# Designing a minibinder against a Solanum TF-B3 domain-containing protein

The target was a TF-B3 domain-containing protein from Solanum.

Target sequence: MLMIPFFEMFEYILRYWTLDVAKSLEIDCNVCVDMLDVSEENVPKKYEGGSVWFRKLPNDDISFWCVELFNSRRLGDGDEIGLYWDPRSSTLVFKLLSQVVS

Starting binder: PPPPRWFRRRRGDAERLRRIFRASLRIRDNPDGTITFTYRYQYLRGEDADPDDEADIGRVTAVVVVDEDGDFTLPSVYDALMSQVERAVAQ

All structures and binding outcomes here were computed, and none was checked by experiment.

## The binder's strands and their surroundings

The first mutant, S24R with L25K in the binder's second strand, was predicted to bind worse than the starting design, which remained the baseline. Neither could be placed reliably on the target, so contacts offered no explanation.

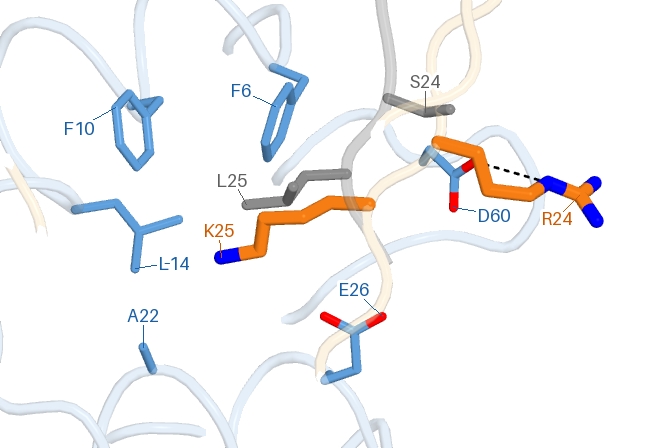
Binder L25K and S24R near target F6, F10 and D60, with old side chains gray, new ones orange and target residues blue. The close-ups each come from a single predicted structure, whose polar contacts are dashed; the text follows the consensus of the predictions, so the two can differ.

F21I and I27N, in the same strand, gave a predicted loss. An aromatic ring was removed and a nonpolar position became polar, but the binding mode stayed uncertain.

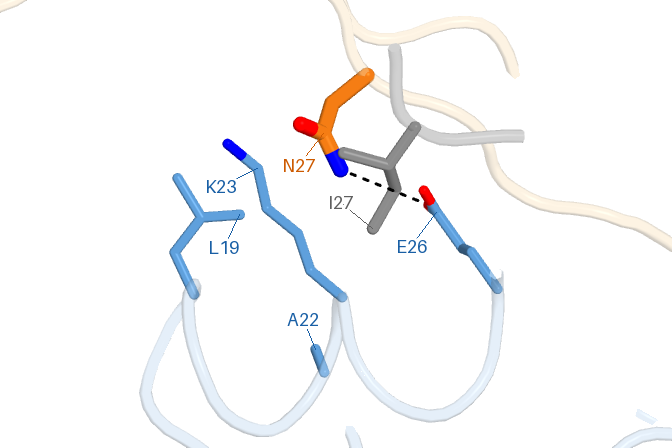
Binder I27N with target L19, A22, K23 and E26.

Combining the loop replacement W6D with S24I and I27Y had a negative predicted effect. Again there was no dependable complex to interpret.

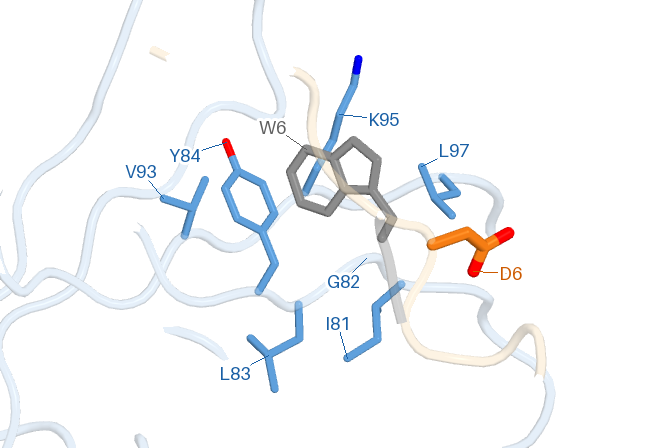
Binder W6D with target L83, Y84, V93 and K95.

R5P in a loop, R11F in the first strand and Y78F in the second helix left predicted binding about the same. The placement remained unresolved, and none was kept.

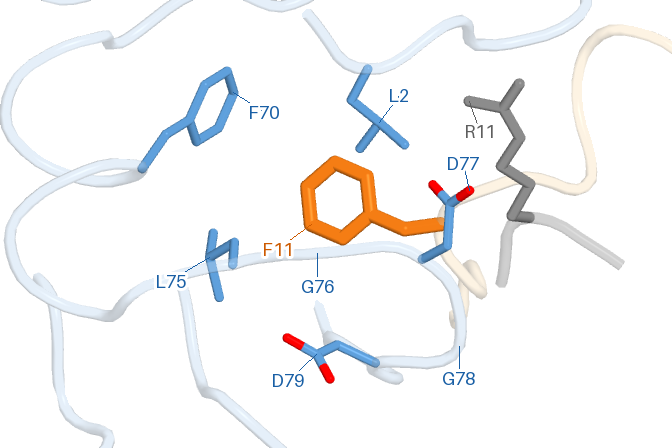
Binder R11F with target L2, F70 and L75.

R8Y, I27E and Y39V, each in a different strand, were expected to reduce affinity. Without a trustworthy model, the cause could not be traced.

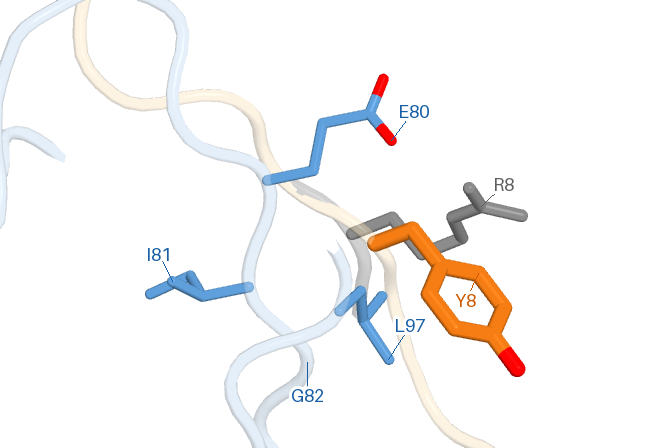
Binder R8Y with target E80, I81, G82 and L97.

R9L, in the first strand, was predicted to bind better and became the baseline. The binder now had a defined position, with its L9 against target L2, I4 and I81 and a backbone hydrogen bond to I81. Leucine probably suited this nonpolar patch better than charged arginine, allowing binder and target strands to pair.

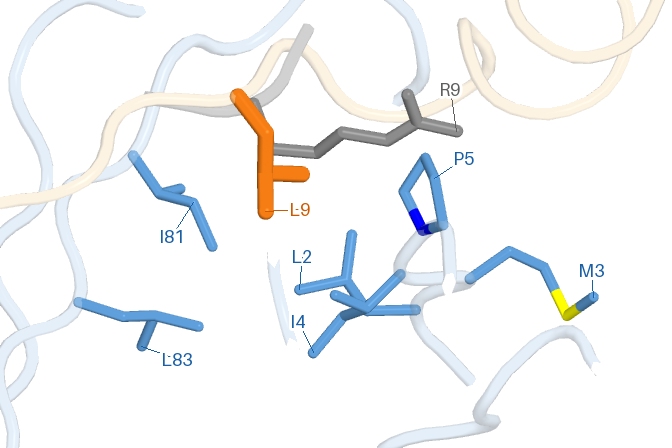
Binder R9L with target L2, I4 and I81.

## The target's phenylalanine patch

F21Y with A23I made little predicted difference and was not kept. Binder F21 had rested on target F7, whereas tyrosine only grazed that area. Isoleucine at binder position 23 met target F6, as alanine had. Contacts gained and lost elsewhere may have balanced out.

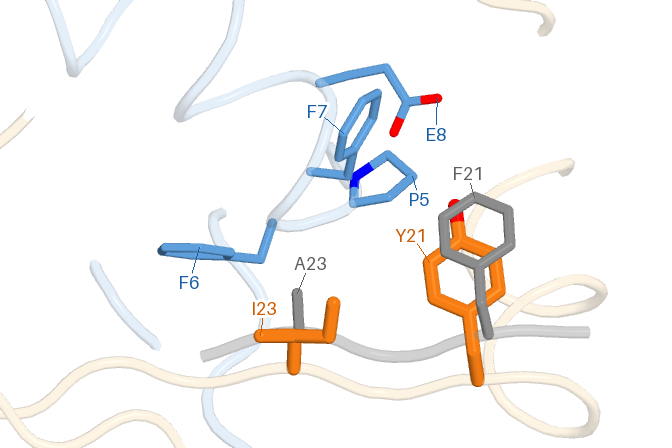
Binder A23I and F21Y with target P5, F6, F7 and E8.

Y39F in the third strand, with Y78N and M82P in the second helix, produced a large predicted loss. All the original side chains had touched target F10, and binder Y78 had also reached target L14 and R15. The mutant could no longer be positioned reliably. Asparagine offered less packing surface and proline may have disrupted the helix, but their effects were not separated.

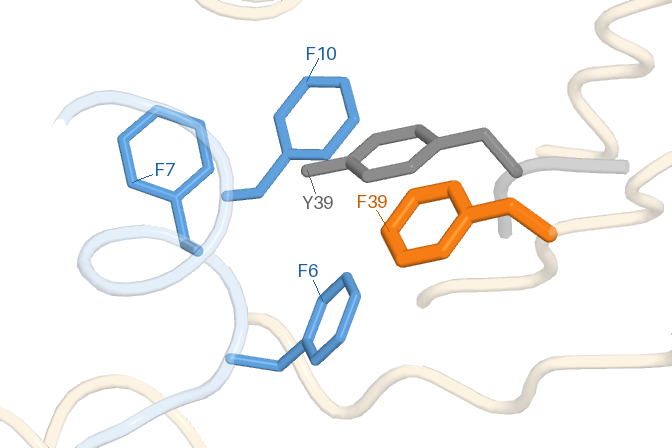
Binder Y39F, laid onto the baseline's pose, with target F6, F7 and F10.

## The paired strands

The loop replacement R5Q was predicted to be roughly neutral and was not adopted. Arginine had lain against target Y12, which glutamine only brushed, suggesting that this contact contributed little.

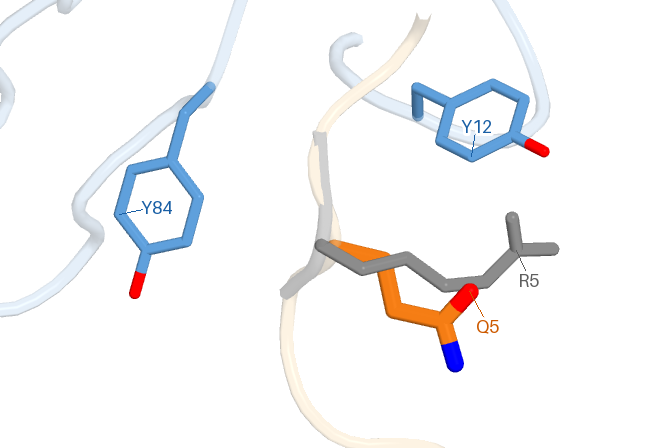
Binder R5Q with target Y12 and Y84.

For R10Q, in the first strand, the predicted effect was negative. Arginine had contacted target G78 and hydrogen-bonded to its backbone. With the shorter, uncharged glutamine, the whole placement became uncertain, so arginine may have helped hold the strand in position.

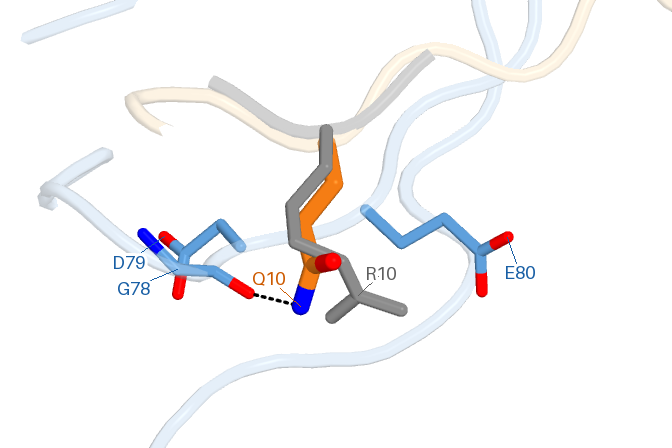
Binder R10Q with target G78, D79 and E80.

F7L and R11L in the first strand, with P75N in the second helix, were expected to enhance affinity greatly, and all entered the baseline. Binder L11 kept its backbone bonds to target G78 and D79 and added nonpolar packing against target F70, L75 and I81. Binder L7 touched less of the target than phenylalanine had, but stayed paired with target L83.

Binder P75 had scarcely reached target R15, whereas asparagine hydrogen-bonded to it, including backbone to backbone. Proline lacks a backbone NH, so its removal plausibly supplied a missing donor. No single replacement could be credited with the gain.

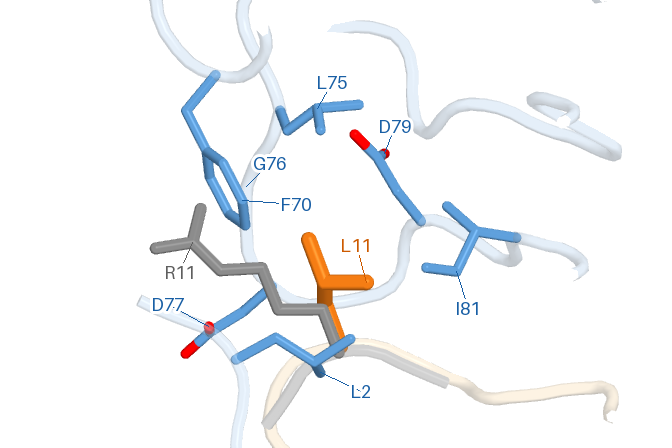
Binder R11L with target L2, F70, L75 and I81.

## Around target R15 and L19

E68K with D79N left expected affinity essentially unchanged, and the baseline stood. Binder loop position 68 had no lasting target contact in either form. At helix position 79, a salt bridge to target R15 became a hydrogen bond, apparently an adequate substitute.

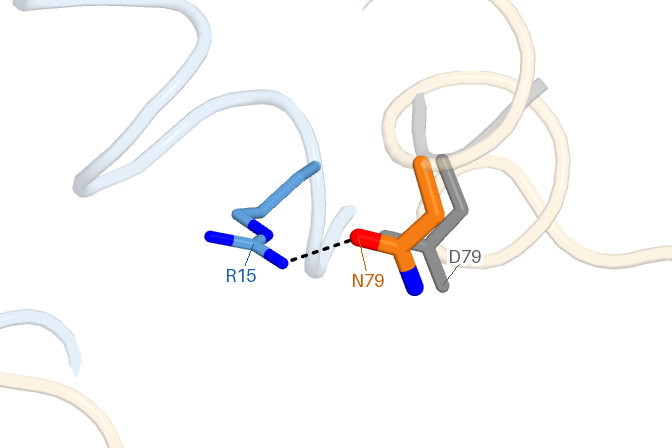
Binder D79N with target R15.

The mutant carrying A23L, F72L and L74F was predicted to bind far worse. Binder position 23 left target F7, and loop position 72 lost its backbone bond to target L19. Phenylalanine at helix position 74 reached target F10 but gave up the backbone bond to target R15. Extra bulk at 23 or 74 may have shifted the binder, since its F21, S24 and L25 also lost contacts.

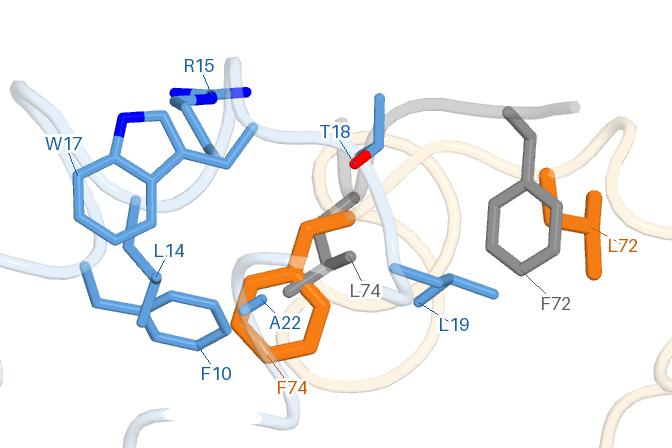
Binder L74F and F72L with target F10, R15, W17 and L19.

R18E in the first helix, together with F72W, had no clear predicted effect and was set aside. Binder position 18 lost its salt bridge to target D61, while tryptophan stayed against target L19 without the backbone bond. New contacts between binder I27 and target E26 may have compensated.

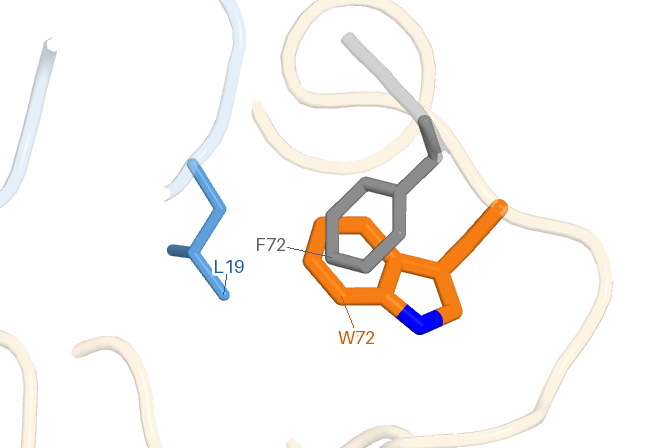
Binder F72W with target L19, the old binder laid onto the new pose.

## Charged contacts and neighboring nonpolar patches

R5T brought neither a predicted gain nor a loss, and arginine was retained. Threonine gave up a salt bridge to target E11 and most contact with target Y12, again suggesting a tolerant loop position.

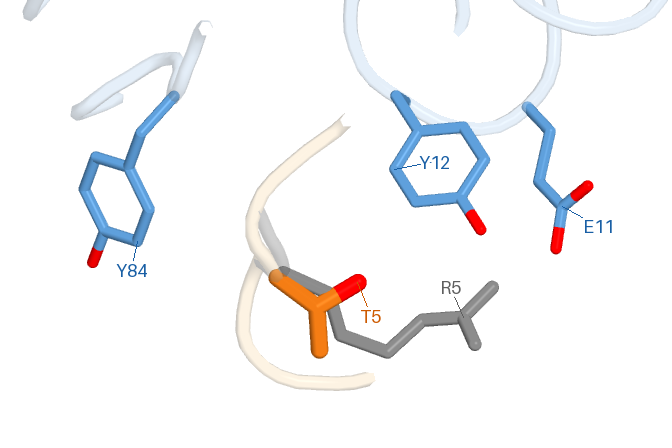
Binder R5T with target E11, Y12 and Y84.

F21R and R26I, both in the second strand, had a positive predicted effect and were carried forward. Binder R21 preserved the contact with target F7 and added a salt bridge to target E8, consistent with arginine's nonpolar stem and charged tip. Binder I26 lost the salt bridge to target E26, while binder I27 gained contact with that residue and binder D71 with target T18. The new charge pair was a plausible contributor, although neither replacement was tested alone.

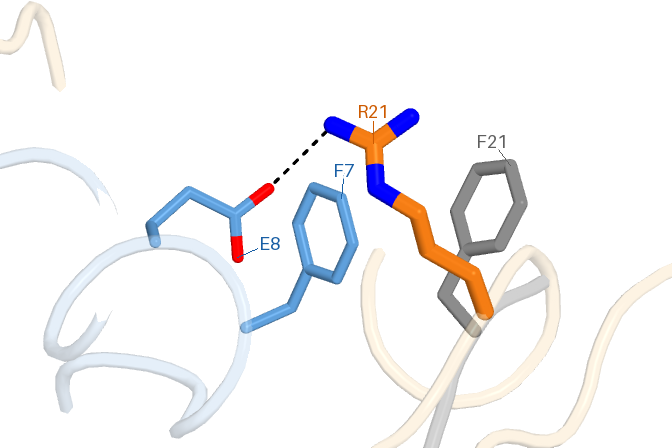
Binder F21R with target F7 and E8.

D71S, T73S and L74W, where a loop entered the second helix, were expected to reduce affinity sharply. Binder D71 had hydrogen-bonded to target T18 and the backbone of L19 and D20, and binder T73 had touched target W17. Neither serine held a contact. Tryptophan lost leucine's packing against target L14 and L19 and its backbone pairing with target R15 and W17. As with L74F, a large ring may have fitted poorly, though other replacements accompanied both.

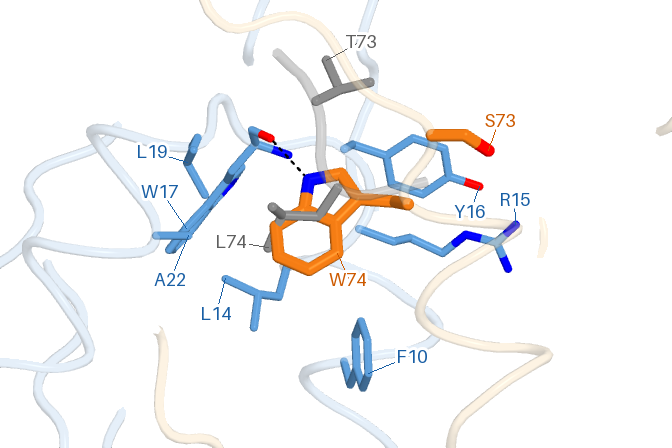
Binder L74W and T73S with target L14, R15, W17 and L19.

R18K, in the first helix, was predicted to bind worse. Lysine kept the positive charge but lost arginine's salt bridge to target D61, and nearby binder A14 and L17 lost contacts too. The bridge alone did not explain this, because the earlier mutant containing R18E had lost it without a net penalty.

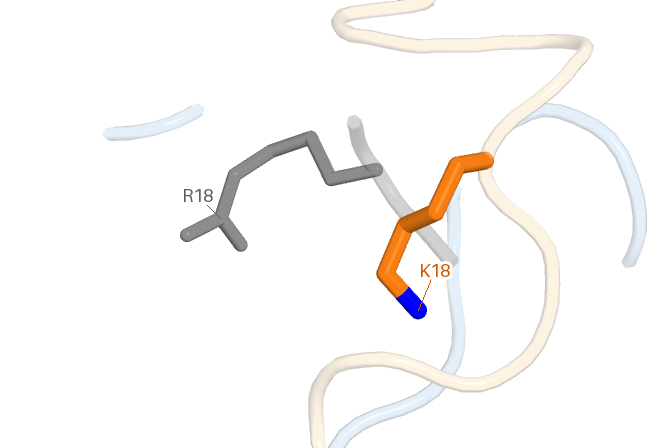
Binder R18K, the old binder laid onto the new pose, with no target residue close enough to draw.

L9Q with L11S, in the first strand, gave a large predicted loss. Glutamine kept the backbone bond to target I81 but exchanged contact with target I4 for L2. Serine lost both leucine's nonpolar packing and its backbone bonds to target G78 and D79. Polar side chains appeared poorly matched to this hydrophobic surface.

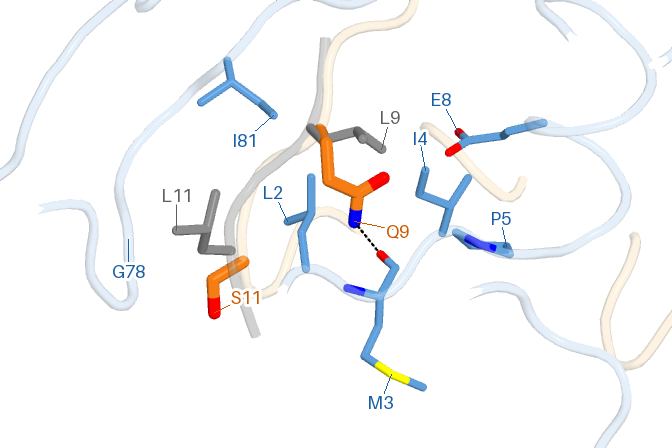
Binder L11S and L9Q with target L2, I4, G78 and I81, the old binder laid onto the new pose.

## The whole interface

The best design carried F7L, R9L, R11L, F21R, R26I and P75N, and was predicted to bind far better than the start.

Final binder: PPPPRWLRLRLGDAERLRRIRRASLIIRDNPDGTITFTYRYQYLRGEDADPDDEADIGRVTAVVVVDEDGDFTLNSVYDALMSQVERAVAQ

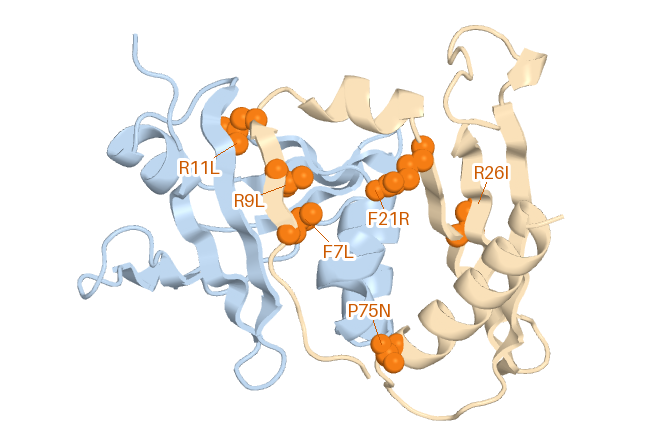
The final complex, with the target pale blue, the binder pale orange and side chains that differ from the start as orange spheres.

The predictions favored a binder strand paired with the target backbone from G78 to L83, with leucines at binder positions 9 and 11 facing nonpolar residues. Between them, binder R10 formed a salt bridge with target E80. Single replacements supported the choices at 9 and 10, while the evidence for 11 came from combinations.

Beside target R15 to D20, the favored binder had hydrogen-bonding D71 and N75 around a leucine at 74. Its L25, Y39, Y78 and M82 covered target F10 with nonpolar and aromatic surfaces, and its arginines at 18 and 21 met target D61 and E8. Binder positions 5, 68 and 79 tolerated the changes tried.

The predictions disfavored glutamine at binder position 10 and lysine at 18. They also disfavored combinations that made 9 and 11 polar, put an aromatic ring at 74 while altering the preceding loop, or introduced asparagine at 78 and proline at 82 in the second helix.